# Side-chain replacements in a minibinder against DNA polymerase III subunit chi

Target, DNA polymerase III subunit chi from Alphaproteobacteria: MIISFYELINTSVESTLPKLVQKIYDAKLNCHILCDSQERLDALNATLWTFASLAFLPHGTEKDPKETHAENPIWLSLTLNKVNNPKVLISLKPELVTDSSFEKLIYFYDQNEKNIASQFNALKKQAPKAISWQQKLDGSWQKL

Starting minibinder, 81 residues: GKSIEEVAKDLLKEMEKIEKKYRKKLKTPSKLFFFERQFGRMYIKFYDLLRINKDDPEKFLEESLKMMENFVKAFDILLKR

Folding the sequences together gives this model.
Amino acid sequence: MIISFYELINTSVESTLPKLVQKIYDAKLNCHILCDSQERLDALNATLWTFASLAFLPHGTEKDPKETHAENPIWLSLTLNKVNNPKVLISLKPELVTDSSFEKLIYFYDQNEKNIASQFNALKKQAPKAISWQQKLDGSWQKL
Amino acid sequence: GKSIEEVAKDLLKEMEKIEKKYRKKLKTPSKLFFFERQFGRMYIKFYDLLRINKDDPEKFLEESLKMMENFVKAFDILLKR
């Protein structure tokens, strides 16, 4: 399992994460997005439909009819579950994930959300083999 | 060229062809229900493009064809997983 940390400096999680999700989808990998709040889940759900006017990313949440949940290639929830058999977990919660069934575990956070950012920085110390990326002012990523 | 109404009618026929194509491929009720919900989002985008481009039929056509292409690409990826 490959663990990565992505630190934002000048954009929001909601405006930035959809581009990463698009890349995972294009790689034909099922993705689970573990959200830190219902407010952020609802914002990401809406933004995934609209982040690029002509883009199309099929996704769903627990508010969708139950019979469709497992069909989602991109699944958003507040609790860690495997309803869509994901290979990639994107976690917005600063909590250690010990489930090794994922191919990739991606922690994604905004350094300007100071309380959460301090928790992610502490979590990095528990994952010394993880790859850390920091957003540059131009929006590109640099390896730390 | 064609009026905005003529372009819209032609595009709706193309969207119907896309719908029929995927309904033939999807064999389970859960996949069909999931498809119907995702396809409904394409109609929402279509009518938004029509509203935005009401005075520019060529741009409406170009952007709508790109939207439909992106839907087909996305759903073909989904069927291959």

In the starting complex, binder helix 2 runs past target Trp49, Pro58 and the stretch from Asp64 to Asn72. Binder helix 3 faces target Tyr25, Leu54, Phe56 and Pro73, and the loop after it reaches target Asn30. All structures and binding outcomes described here come from computation, and none has been measured.

Each variant carries one replacement in the binder and is compared with the reference, the best design up to that point.

## Helix 2 around target Trp49

The first variant, p.Arg41His, replaces a helix 2 arginine that rests on target Trp49. The predicted consequence is strengthened binding, and this variant becomes the reference. His41 keeps the tryptophan contact, while binder Gln38 gives up its own. A compact ring may lie against the indole with less loss of freedom than a long, flexible chain.

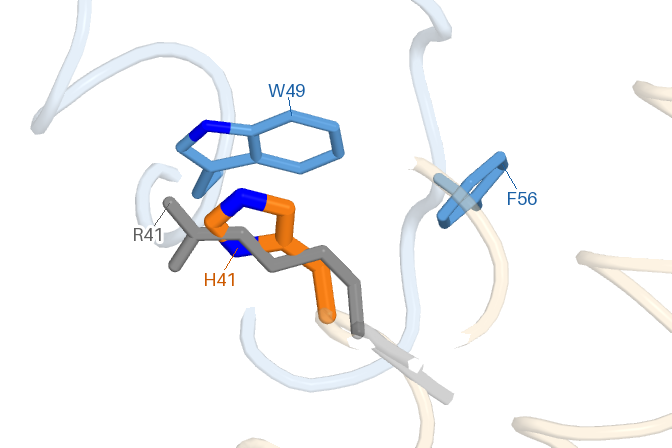
Close-up of p.Arg41His with target Trp49 and Phe56, showing the old side chain in gray, the new one in orange and target residues in blue. Throughout, dashed lines are the polar contacts of just the one model drawn; some don't hold up in repeat predictions, and the text doesn't count them.

The replacement p.His41Lys exchanges that ring on target Trp49 for an amine-tipped chain. The computed affinity trails that of the reference, so His41 stays. Lys41 also touches the tryptophan, which suggests that the shape of the side chain matters more than contact alone.

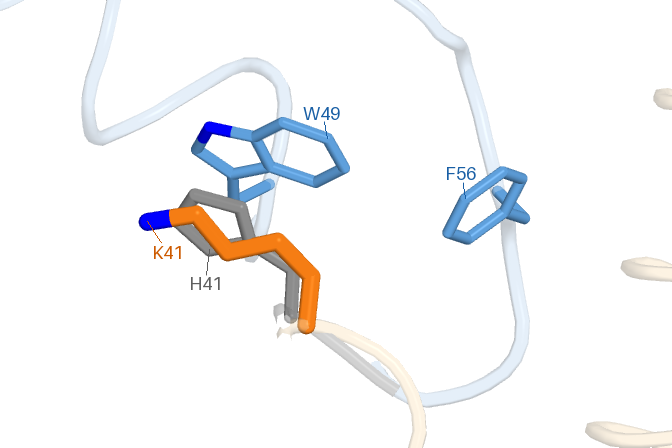
Position 41 in p.His41Lys, with target Trp49 and Phe56.

In p.Gln38Asn, a helix 2 amide that touches target Phe56 and Pro58 and hydrogen-bonds to the His59 backbone is shortened. The mutant is predicted to bind less avidly than the reference and is set aside. Asn38 meets target Trp49 and Pro58 but loses Phe56 and the hydrogen bond, probably for lack of reach.

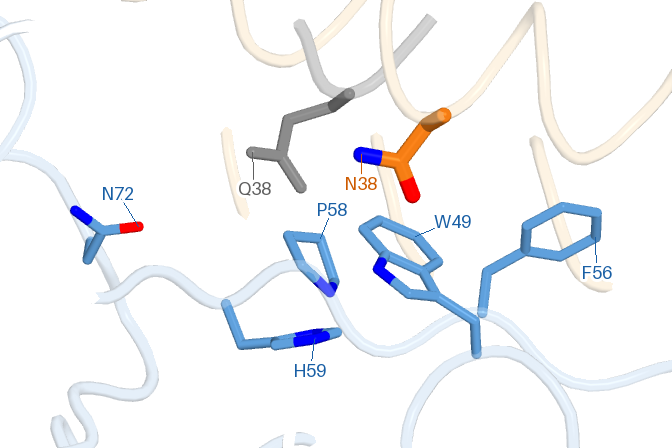
The p.Gln38Asn site, with target Trp49, Phe56, Pro58 and His59.

Binder Lys45, further along helix 2, hydrogen-bonds to the backbone of target Trp49, Ser53 and Ala55. Should p.Lys45Tyr be made, recognition is expected to deteriorate, and lysine is kept. Tyr45 bonds to the backbone of target Trp49, Thr50 and Phe51 and lies against the first two. A charged amine plausibly suits the original cluster of carbonyls better than a hydroxyl on a rigid ring.

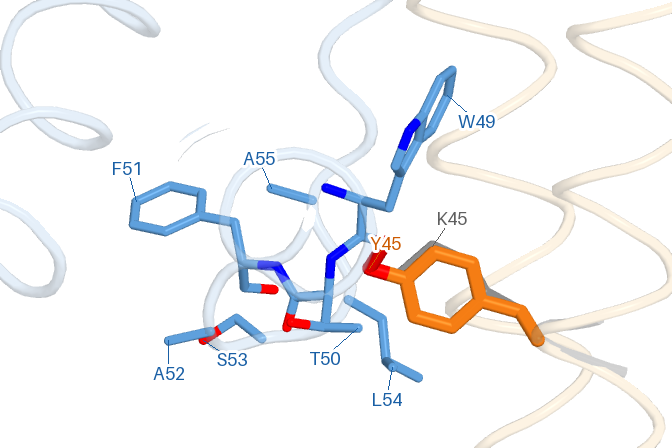
Close-up of p.Lys45Tyr beside the target segment from Trp49 to Ala55.

## Helix 3 and the flanking contacts

The replacement p.Leu78Gln makes a helix 3 residue that contacts target Pro73 polar. With it in the binder, predicted affinity falls sharply, and it is rejected. The complex has no reliably modelled arrangement, so new contacts cannot be described. The loss of a hydrophobic partner for the proline is one possible cause.

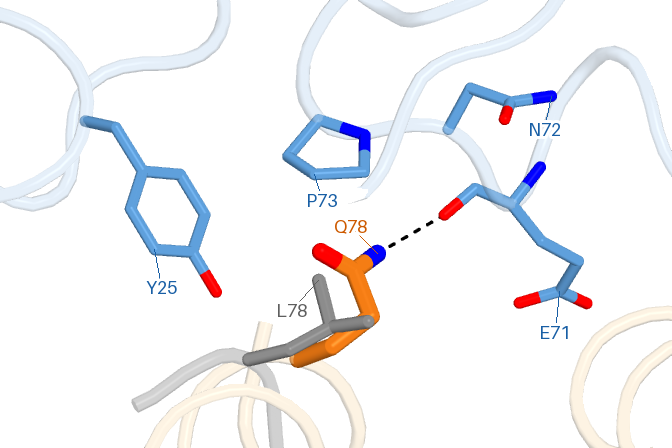
Position 78 in p.Leu78Gln, with target Tyr25, Asn72 and Pro73.

In helix 2, p.Arg37Lys alters a residue that forms a salt bridge with target Asp64 and touches Pro65. The modelled consequence is weakened binding, so arginine remains. Lys37 keeps the salt bridge but leaves the proline, and it bonds to the target His59 backbone as binder Gln38 ceases to. Positive charge alone appears unable to substitute for the broad guanidinium group.

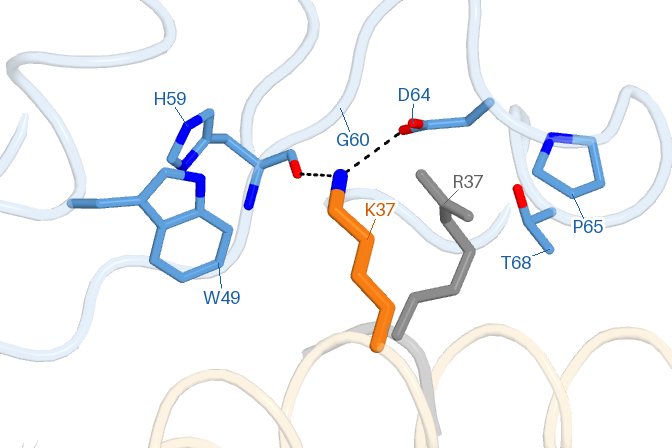
Close-up of p.Arg37Lys with target His59, Asp64 and Pro65.

The variant p.Leu49Ala trims a helix 2 side chain that lies against target Leu54. Its predicted affinity is below that of the reference, which is unchanged. Ala49 has no persistent contact with the target, and presumably leaves that leucine less well covered.

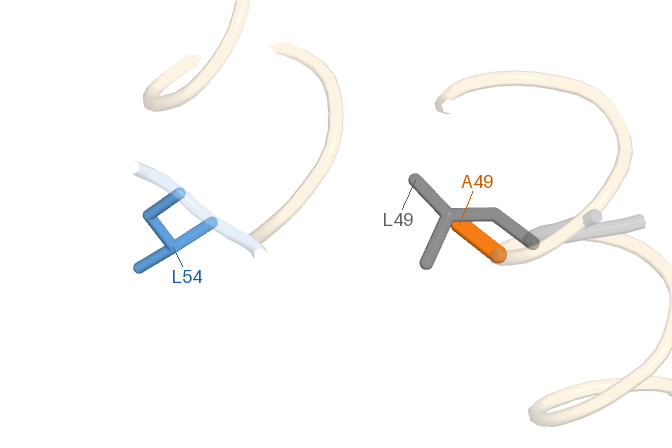
The p.Leu49Ala site and target Leu54.

Binder Arg81, in the terminal loop, hydrogen-bonds to target Asn30. The p.Arg81Gln mutant should, by prediction, bind far less avidly than the reference, and it is dropped. Gln81 only grazes the asparagine, suggesting that arginine's length helps secure this edge of the interface.

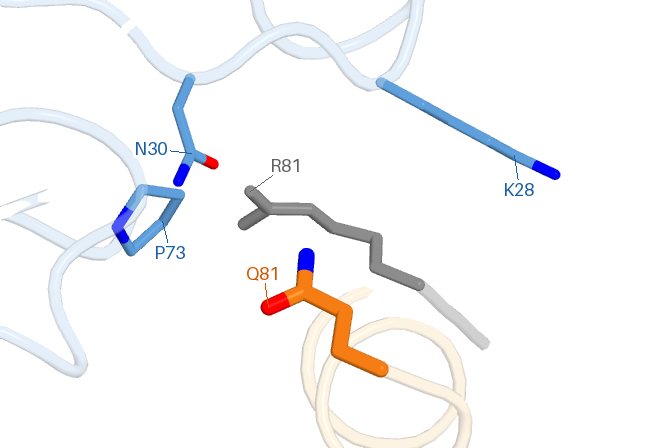
Close-up of p.Arg81Gln with target Lys28, Asn30 and Pro73.

In helix 3, p.Ala74Met enlarges a residue that touches target Tyr25 and Phe56 and bonds to Tyr25 through its backbone. Modelled recognition deteriorates, and alanine is retained. Met74 adds target Pro58 but loses the hydrogen bond, while binder Gln38 parts from target Phe56 and His59. The extra bulk may disturb a close fit.

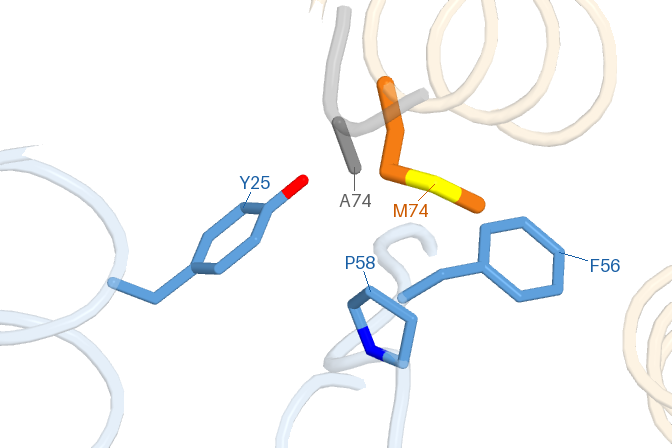
Position 74 in p.Ala74Met, with target Tyr25, Phe56 and Pro58.

## The start of helix 2

Binder Phe34 sits against target Thr68, Glu71, Asn72 and Pro73. When p.Phe34Leu is introduced, predicted affinity rises, and this variant becomes the reference. Leu34 itself touches only Thr68 and Glu71, but binder Arg37 now reaches target Trp49 and binder Met42 meets target Phe56. The smaller hydrophobic side chain may let its neighbours settle more favorably.

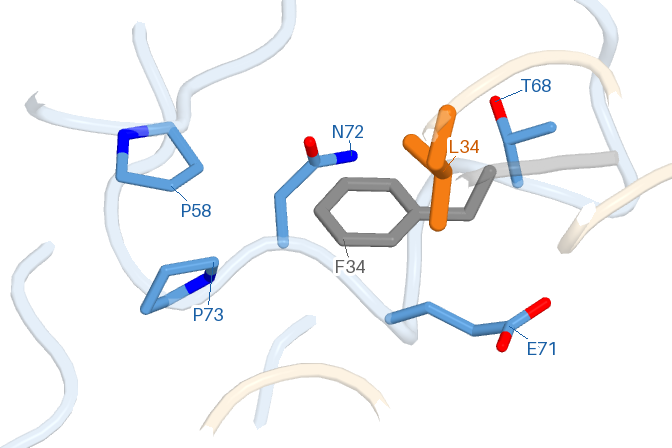
Close-up of p.Phe34Leu with target Thr68, Glu71, Asn72 and Pro73.

In this reference, binder Arg37 touches target Trp49, pairs with Asp64, and hydrogen-bonds to Asn72 and the His59 backbone. The predicted consequence of p.Arg37Tyr is greatly weakened binding, and it is not adopted. No dependable binding geometry emerges. A rigid, neutral ring probably cannot sustain this polar network.

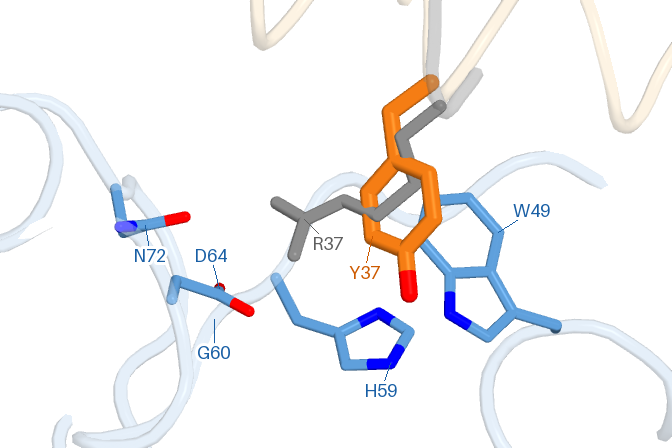
The p.Arg37Tyr site, with target Trp49, His59, Asp64 and Asn72.

The replacement p.Phe33His changes a ring that covers target Asp64, Pro65 and Thr68. The resulting computed affinity lags far behind that of the reference, so phenylalanine stays. His33 retains Pro65 and Thr68 but loses Asp64. A smaller, polar ring may cover the patch poorly, although the contacts change little for so large an effect.

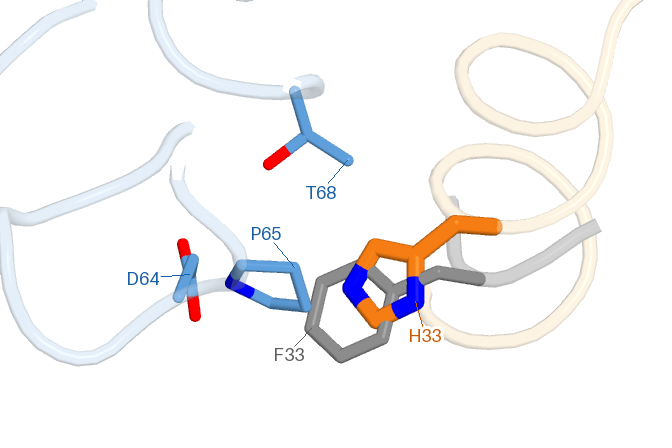
Close-up of p.Phe33His with target Asp64, Pro65 and Thr68.

Binder Ser30 touches target Glu67 and Thr68 and hydrogen-bonds to Glu71. The p.Ser30Phe mutant is expected to bind much less avidly and is discarded. Phe30 keeps the packing but cannot make the hydrogen bond, and the salt bridge from binder Lys31 to target Glu71 also disappears. This acidic edge seems to favor a small donor.

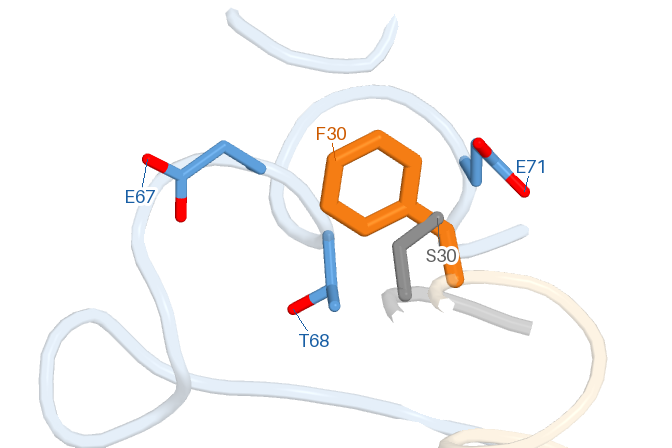
Position 30 in p.Ser30Phe, with target Glu67, Thr68 and Glu71.

## Helix 3 and the target Asp64 region

In helix 3, p.Ile77Tyr replaces a residue that by now only brushes target Lys28. Recognition is predicted to improve, and the variant becomes the reference. Tyr77 lies against both target Tyr25 and Lys28. Its longer, aromatic side chain likely spans a gap that isoleucine leaves open.

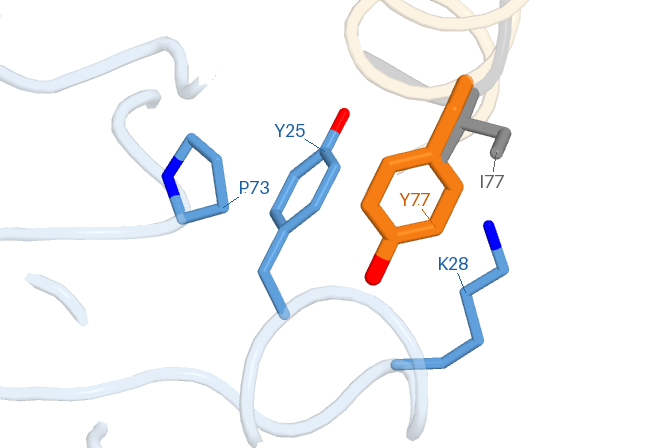
Close-up of p.Ile77Tyr with target Tyr25, Lys28 and Pro73.

The variant p.Arg37Glu reverses the charge of the binder residue linking target Trp49, His59, Asp64 and Asn72. Modelled affinity falls, and arginine is kept. Glu37 still touches the tryptophan, but loses the polar bonds and brings negative charge close to Asp64, which probably repels it.

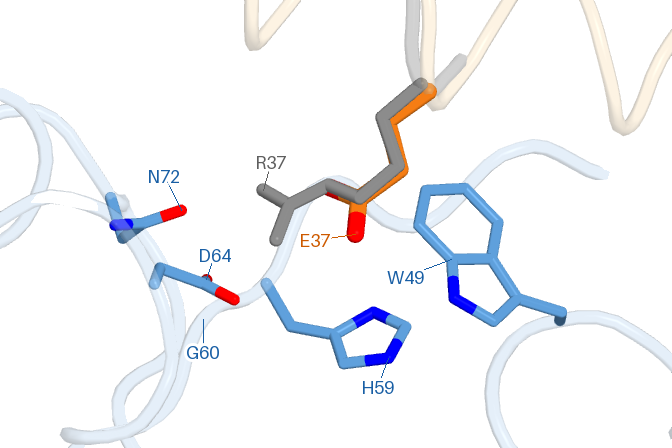
The p.Arg37Glu site, with target Trp49, His59, Asp64 and Asn72.

Binder Ala74 now makes only marginal contact with target Tyr25, Phe56 and Pro58. The predicted consequence of p.Ala74Ile is severely weakened binding, and the reference stands. Ile74 contacts all three, but binder Lys31, Leu34 and Arg81 lose contacts with target Thr68 or Glu71. As with methionine, bulk here appears to cost interactions elsewhere.

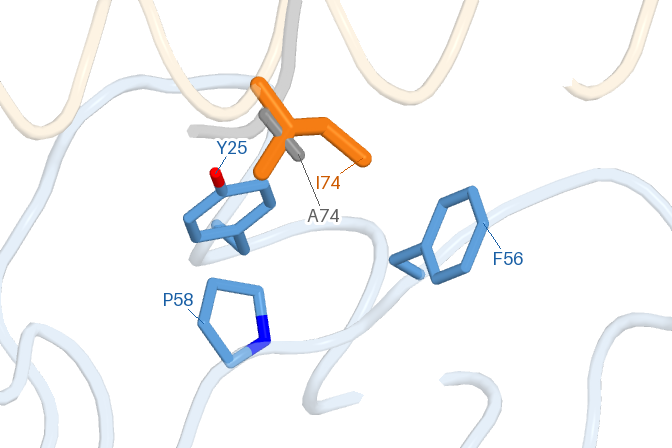
Close-up of p.Ala74Ile with target Tyr25, Phe56 and Pro58.

With p.Arg37Leu, a hydrophobic residue replaces the arginine that touches target Trp49 and bonds to His59, Asp64 and Asn72. The predicted affinity is far below that of the reference, and the variant is rejected. Leu37 retains only the tryptophan, which again points to the value of arginine's polar bonds. The contacts do not explain why leucine costs more than glutamate.

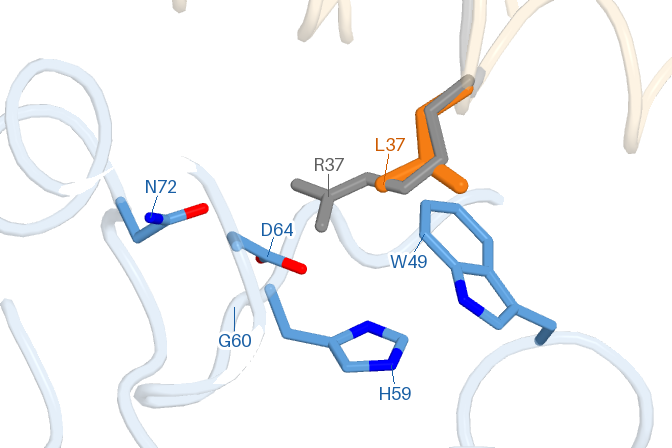
Position 37 in p.Arg37Leu, with target Trp49, His59, Asp64 and Asn72.

In helix 3, p.Lys66Gln neutralizes a residue that scarcely reaches target Leu54. The mutant is predicted to bind about as well as the reference and is not carried forward. Gln66 is equally peripheral, so the position probably contributes little, although binder Arg37 loses its bond to target Asn72.

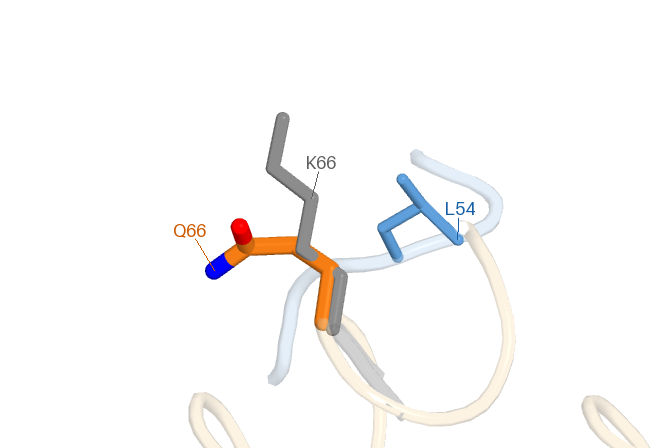
Close-up of p.Lys66Gln with target Leu54.

## The assembled interface

The best design is p.Phe34Leu/p.Arg41His/p.Ile77Tyr. Its interface is modelled with confidence, and it is predicted to bind far better than the starting minibinder.

Final sequence: GKSIEEVAKDLLKEMEKIEKKYRKKLKTPSKLFLFERQFGHMYIKFYDLLRINKDDPEKFLEESLKMMENFVKAFDYLLKR

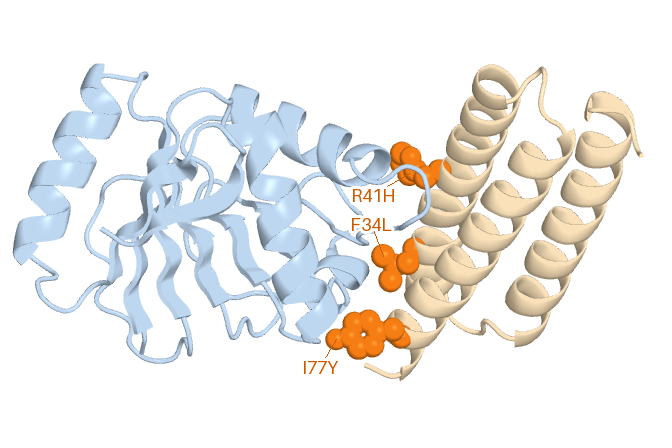
The whole final complex, with the target in pale blue, the binder in pale orange and the side chains that differ from the start as orange spheres.

The predictions favor a hydrophobic core flanked by specific polar contacts. Target Leu54 and Phe56 are covered by binder Met42, Leu49, Met67 and Phe71, of which only Leu49 is tested here. Elsewhere the favored packing residues are Phe33 over target Pro65, Leu34 at target Thr68, His41 on target Trp49, Tyr77 against target Tyr25 and Lys28, and Leu78 near target Pro58 and Pro73.

For the polar contacts, the predictions favor binder Ser30 beside target Glu71, Arg37 at target Asp64, Lys45 at the target backbone from Trp49 to Ala55, and Arg81 at target Asn30. Position 38 prefers the reach of glutamine to asparagine, while position 66 accepts lysine or glutamine.

They disfavor bulk at binder positions 30 and 74, polar replacements at 33 and 78, shorter side chains at 49 and 81, and every tested substitute for Arg37. Added contacts at one position do not ensure better predicted binding, particularly when neighbouring interactions are lost.